Side-chain changes in a minibinder against a Tulasnella calospora TPR protein

The starting design was a helical minibinder of 93 residues, set against the MalT-like TPR region domain-containing protein of Tulasnella calospora MUT 4182, whose sequence here may be a single domain. All structures and outcomes below are model predictions, and none has been checked by experiment.

Target sequence: MIDSKAEQLYIQSRDLYSGIGDQFGLTQSVWALGEVYWKRKEYSKAEESYIQSRDLYSRIGNQLGLAQSVNALGDVKDIIELETGPFLTNMSWNLGLLHSKQAQYEEAERLVRQASPIYGELGLKERIADCDNLLATICRSREQSLPPGT

Starting design: QSAREFLRDLLDDLSSDQLLRLFARLFRKFRAKGLTDEFERFMNYIVDFRVYGEDDDDDYDFDDFDDFFDNFDPDDLRDIFDSVREIADEVRQ

In silico complex, binder last:
Amino acid sequence: MIDSKAEQLYIQSRDLYSGIGDQFGLTQSVWALGEVYWKRKEYSKAEESYIQSRDLYSRIGNQLGLAQSVNALGDVKDIIELETGPFLTNMSWNLGLLHSKQAQYEEAERLVRQASPIYGELGLKERIADCDNLLATICRSREQSLPPGT
Amino acid sequence: QSAREFLRDLLDDLSSDQLLRLFARLFRKFRAKGLTDEFERFMNYIVDFRVYGEDDDDDYDFDDFDDFFDNFDPDDLRDIFDSVREIADEVRQ
């Protein structure tokens, strides 16, 4: 929010340089937008800007700008992957719970066991305990649903 | 008619693995729009719909979810739903 004025000015700069055909000024403006988005933690917008600056620096032959854009793009992609993991882990947990409620115990166990070690890596002790408790519930339910001698 | 009915018709035949692949791709769209908190609510709605939607769903308050979308920028909402349709078609293959 503090940098919304900077964003507007770099967009204006980009458009002005593009309009006069100044490829170096255009490229620097796109790079600066990436930096604004990075500082604001708007990583998807930063990624788009760094992709563009990488391609633009490559086109104009600026190897330093290219290297900086590639490095920044790598950092952004790493952060986005870290942010995505917790949401997908939570979904795997919730789908496991759903399958358990529907007596689909093999699938429920698979999805909970997929989530549990990731919760461990994230240090989320309450979620680890939730996974352990659900797995125990699944195990008891599978024993009760099996015919005798299966 | 509603966002709920659109998403139900589009997504209710996907397996759990297909849903995980869909939401992995969809996260980037929500993140780019600054809607990361809304992504988690959206994801949870789809899971909750599978639990309650098959049981003639008046037991769960899906109206709050429909109201959730009323506050979206219409262009963002169209882009999101177009993305959901496209990705759902891809993961079905």

The binder lay against the target through its second and third helices. Binder residues L19, L20, F23, A24, F27, F39, M43 and V47 covered a largely nonpolar strip formed by target residues I80, T84, F87, L88, M91 and L95. At one end, binder S16 hydrogen-bonded to target H99, D17 formed a salt bridge with target R110, and R50 and V51 rested on target L98. At the other, binder R28 and R31 paired with target E47 and E83. Each variant was built on the current lead, initially this design, and compared with it. Changes always refer to binder residues.

The first change was A24E, in helix 2, where the alanine touched target L88. The variant ranked higher and became the current lead. The glutamate kept that contact, while binder L19 moved from target M91 to L95, F23 gained target F87 and R28 gained target T84. Binder T36 left target F87, and R28 was no longer near the like charge of target K77. The benefit may have come from this small resettling, since the glutamate found no new partner itself.

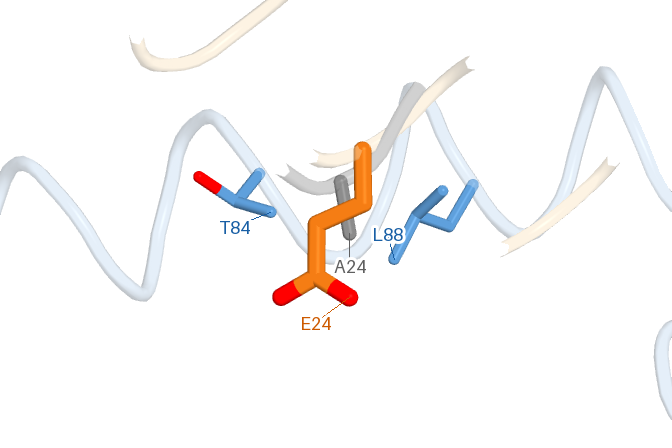
A24E beside target T84 and L88, with the old side chain in gray, the new one in orange and target residues in blue. In every panel, a dashed line is a polar contact in that particular model; the text follows the consensus of the predictions, so the two can differ.

Next came R28K+V51I. R28 by then formed a salt bridge with target E81 and lay against T84, while V51, in helix 3, touched target L98 and K101. The pair was predicted to stabilize the complex, and both changes were kept. The lysine preserved the arginine's contacts and added target I80, and the isoleucine settled on target L97 and L98. Either could have improved nonpolar packing, and this variant did not separate them.

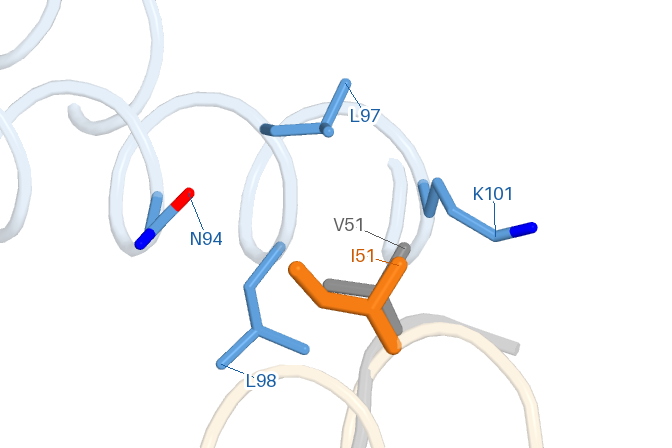
V51I with target N94, L97, L98 and K101.

F27I+V47N altered both contacting helices. F27 lay across target E83, T84 and F87, and V47 touched target N94. This variant ranked far lower and was dropped. I27 no longer reached target E83, N47 touched target F87 in place of N94, and binder K28 and R31 lost their contacts with target T84 and K41, respectively. A shorter, branched side chain at 27 and a polar amide near the nonpolar strip were both plausible costs.

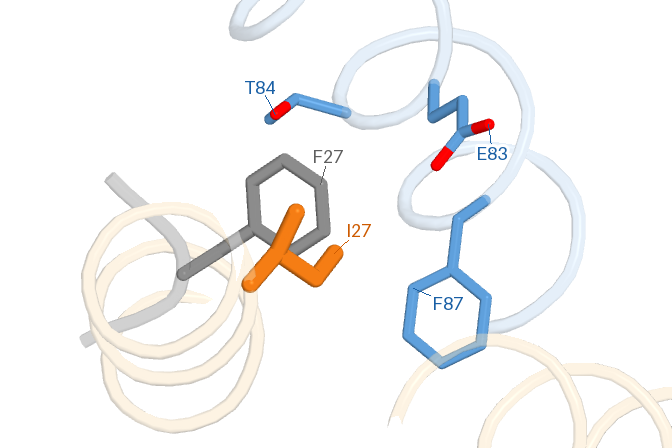
F27I with target E83, T84 and F87.

F27N+K28Y replaced the same phenylalanine along with the lysine that touched target I80 and T84 and paired with E81. It underperformed in silico by a wide margin. The model could not place the binder with confidence, so no new contacts could be read. Removing a large hydrophobic side chain and a salt bridge together may have left this end of helix 2 with too little to hold it.

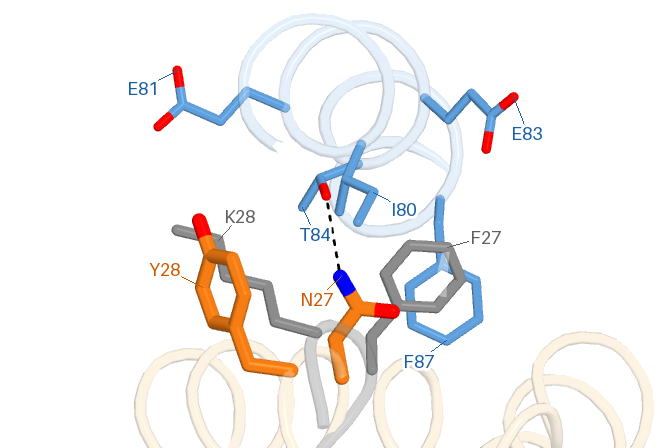
F27N+K28Y with target I80, E81, E83, T84 and F87.

V47M changed only the helix 3 valine that touched target N94. It outperformed the current lead in silico and replaced it. The methionine kept N94 and extended to target L95, although binder R31 lost its packing against target K41. A long, flexible, nonpolar side chain seemed able to reach a part of the strip that valine had missed.

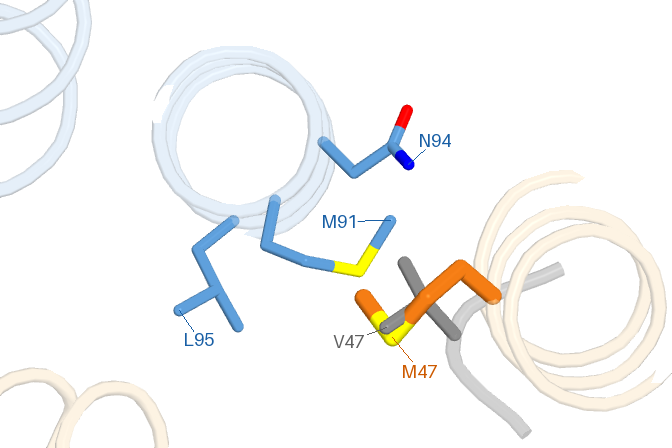
V47M with target M91, N94 and L95.

R31V, late in helix 2, replaced an arginine that lay against target Y43 and E83 and formed a salt bridge with the latter. The change was predicted to stabilize the complex and was carried forward. The valine packed against target Y43 and I80, and binder A32 gained a backbone-to-backbone hydrogen bond with target Y43. A compact side chain probably let the helix end come closer, which appeared to be worth more than the ion pair.

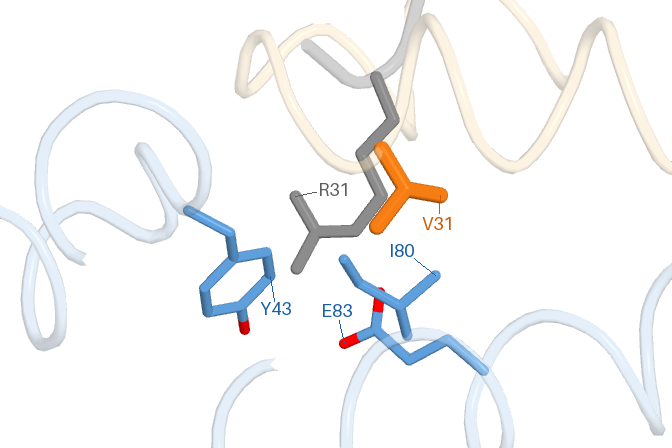
R31V with target Y43, I80 and E83.

F27W put a larger ring in place of the phenylalanine on target E83, T84 and F87. It ranked lower, so the lead stood. The tryptophan kept all of those neighbors and added hydrogen bonds to target T84 and the backbone of E83. The contacts therefore did not explain the loss, though the rigid indole may have been an awkward fit.

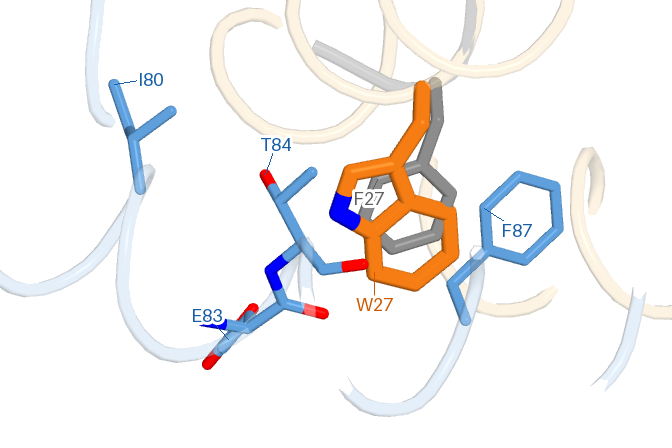
F27W with target I80, E83, T84 and F87.

In D17L+M47L, leucines replaced the aspartate paired with target R110 and the methionine on target N94 and L95. The model predicted strong destabilization of the complex, and neither change was kept. L17 found no lasting partner, and L47 touched target M91 and N94 but not L95. Binder L20 also lost target S92, and I51 lost target N94. The missing salt bridge, the shorter reach at 47 or both could have been responsible.

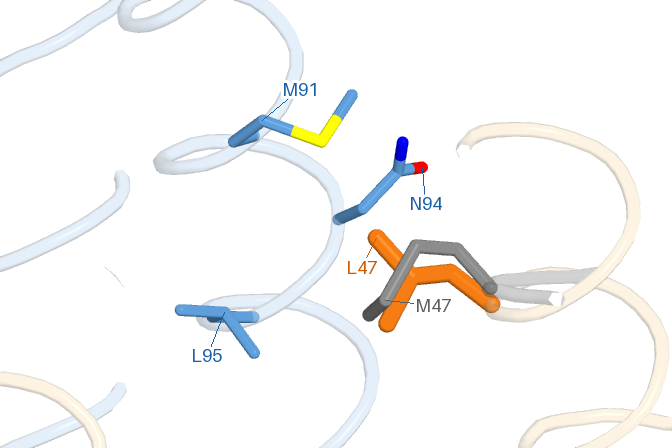
M47L with target M91, N94 and L95.

D56G changed a loop aspartate that had no persistent contact with the target. The ranking was essentially unchanged, and the lead was retained. The glycine made no steady contact either, suggesting that neither charge nor flexibility here mattered much to the interface.

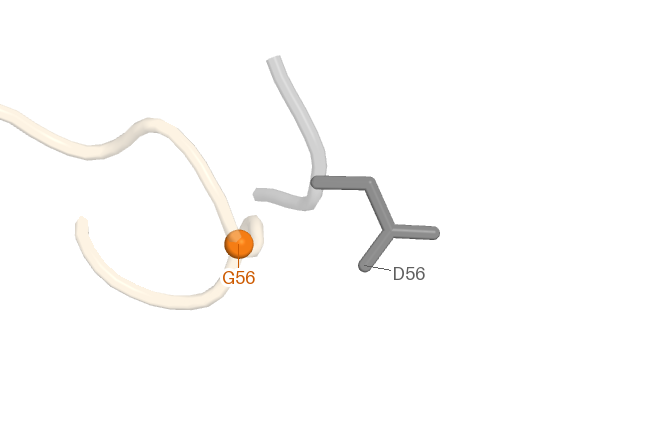
D56G, with the old binder laid onto the new pose and no target residue near enough to draw.

K28R restored the original arginine in place of the lysine on target I80, T84 and E81. The variant underperformed in silico and was set aside. The arginine kept I80 and the E81 salt bridge but lost T84, and the backbone of binder A32 lost a hydrogen bond to target S44. Since the charge was the same, the preference for lysine probably reflected its slimmer shape.

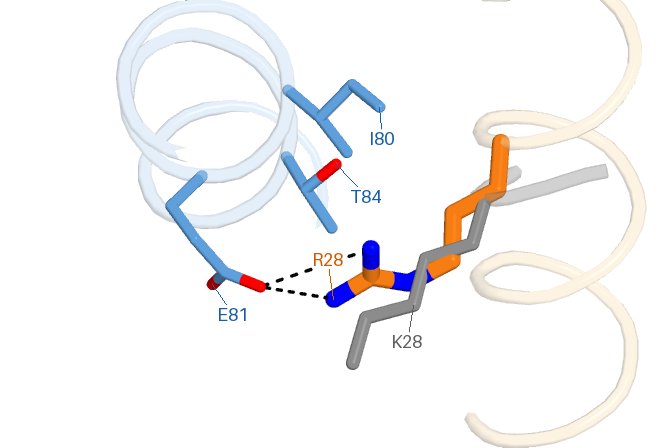
K28R with target I80, E81 and T84.

K29R+E54A involved a helix 2 lysine and a loop glutamate, neither in regular contact with the target. The variant ranked about level with the current lead and was not adopted. Both replacements also stayed clear of the interface, which likely explained the indifference.

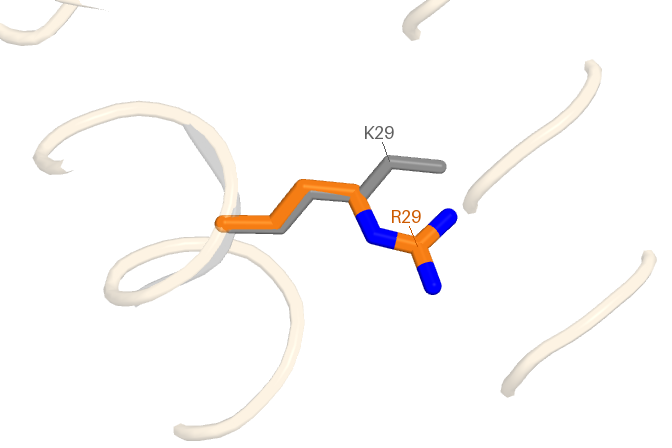
K29R, with no target residue close enough to show.

L20W+K28F introduced aromatic rings into helix 2. L20 sat on target M91, S92 and L95, and K28 still held target I80, T84 and E81. The variant ranked much lower and was discarded. W20 added target L88 and binder T36 gained target E83, but F28 only grazed target T84 and could form no salt bridge. Binder S16 lost its hydrogen bond to target E107 and its packing on L111, and D17 separated from target R110. The tryptophan may have pushed that end of the helix away while the phenylalanine weakened the other.

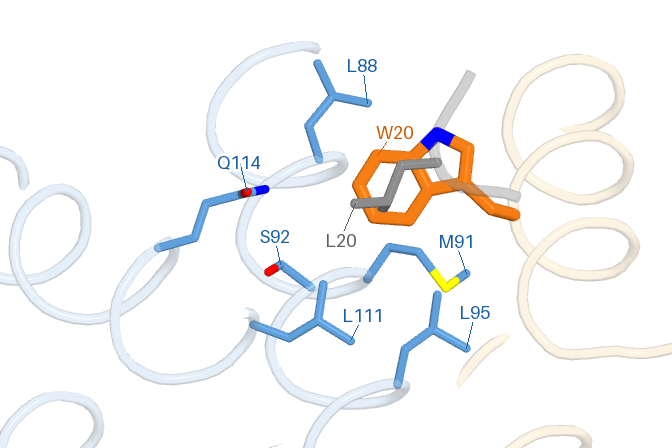
L20W with target L88, M91, S92, L95, L111 and Q114.

A32Y+M47N followed. The backbone of A32 hydrogen-bonded to target Y43 and S44, while M47 lay on target N94 and L95. The pair was predicted to destabilize the complex, leaving the lead in place. The tyrosine packed against target Y43, S44, E47 and I80 and hydrogen-bonded to E47, but the backbone bond to Y43 disappeared. N47 touched only target N94, and binder S16 lost its bond to target E107. The tyrosine's new contacts apparently did not offset these losses, though neither change could be blamed alone.

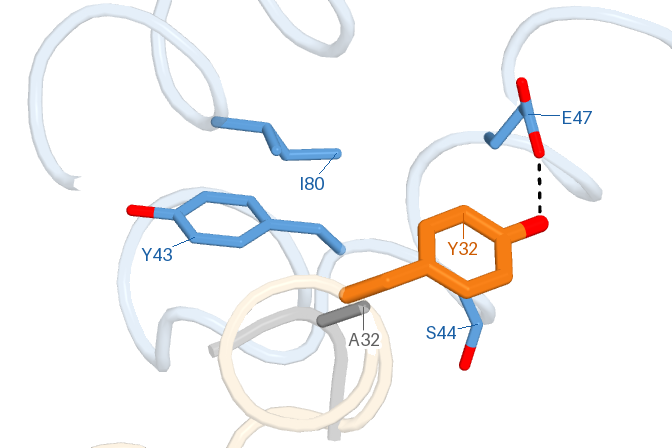
A32Y with target Y43, S44, E47 and I80.

R21E reversed the charge of a helix 2 residue that had no stable target partner. It made no appreciable difference to the ranking and was not kept. The glutamate likewise engaged nothing on the target, so the sign of the charge here seemed unimportant.

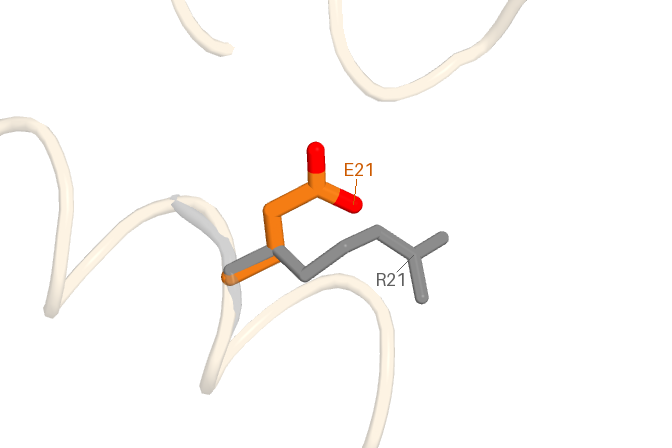
R21E, with no target residue within drawing range.

E24P replaced the glutamate that packed on target L88 and sat near the like charge of target E81. It underperformed heavily in silico and was abandoned. The pose shifted, and the proline merely brushed target L82 and L88. Binder L19 lost target L95, F23 lost target F87 and S16 lost its bond to target E107. In their place, S16 touched target L95, F27 touched target D78, and R25 came near the positive charge of target K41. Proline cannot donate a backbone hydrogen bond and probably distorted the main contacting helix.

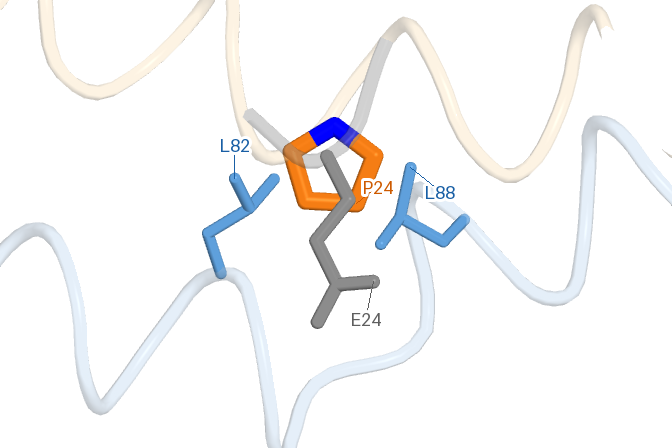
E24P with target L82 and L88, the old binder laid onto the new pose.

F27G removed the side chain covering target E83, T84 and F87. The variant ranked lower and was not pursued. The glycine made only slight contact with T84. Binder V31 gained target E83 and L19 slid from target L95 to M91, while S16 lost target E107 and L111 and D17 approached the negative charge of E107. An unfilled space and glycine's poor helix propensity probably both contributed. The drop was smaller than with F27I+V47N or F27N+K28Y, hinting that the partner changes there had costs of their own.

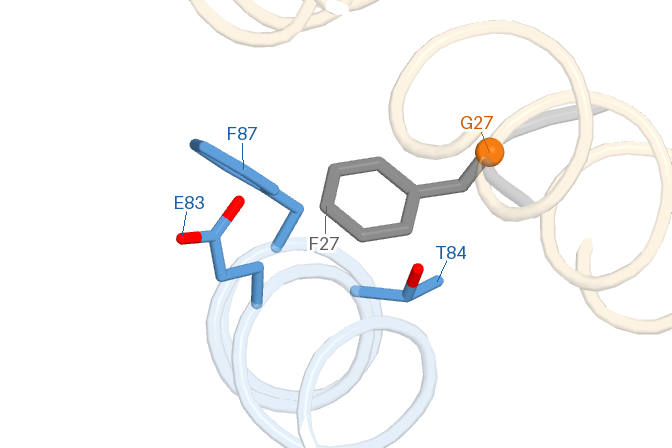
F27G with target E83, T84 and F87.

F27M+F69L combined another replacement of the ring on target E83, T84 and F87 with a change in helix 4, where F69 had no steady target contact. It outperformed the current lead in silico, and both changes were kept. The methionine retained the phenylalanine's partners, while L69 stayed off the interface. Binder V31 gained target E83 and M47 gained target M91, although E40 came near the like charge of target E83. Methionine may have filled the site more adaptably than a ring, but an indirect effect of F69L could not be excluded.

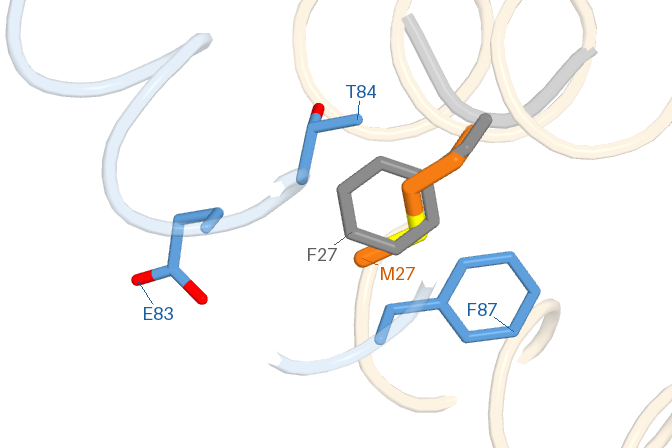
F27M with target E83, T84 and F87.

That variant was the best overall. It carried A24E+F27M+R28K+V31 in place of R31, together with V47M+V51I+F69L, and it ranked far higher than the starting design, with a confidently predicted interface.

Final design: QSAREFLRDLLDDLSSDQLLRLFERLMKKFVAKGLTDEFERFMNYIMDFRIYGEDDDDDYDFDDFDDFLDNFDPDDLRDIFDSVREIADEVRQ

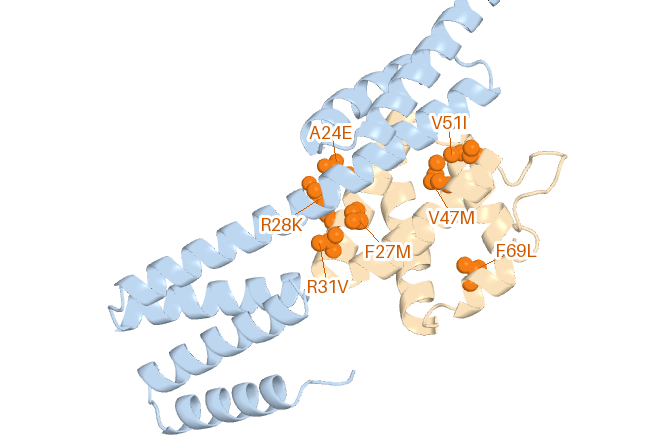
The whole final complex, with the target in pale blue, the binder in pale orange and the side chains that differ from the start as orange spheres.

The predictions favored a binder that covered the target's strip from I80 to L98 with well-fitted nonpolar side chains. Binder L19, L20, F23, F39 and M43 formed the center of that cover, over target F87, L88, M91 and L95. Position 27 did best with a sizeable nonpolar side chain, phenylalanine or, alongside F69L, methionine. Position 47 favored methionine, long enough to reach target L95, and position 31 favored compact valine over arginine against target Y43 and I80. Isoleucine at 51 sat on target L97 and L98, though it was never tested alone.

Around the edges, the favored design had glutamate at 24 over target L88, lysine at 28 paired with target E81, S16 and D17 facing target H99 and R110, and backbone hydrogen bonds from A32 and G34 to target K41, Y43 and S44. The predictions argued against proline at 24, glycine or tryptophan at 27 and arginine at 28. Combinations that placed new aromatic rings at 20, 28 or 32, isoleucine or asparagine at 27, asparagine or leucine at 47, or leucine at 17 also ranked lower. The changes tried at 21, 29, 54 and 56, away from the interface, left the predicted outcome about the same.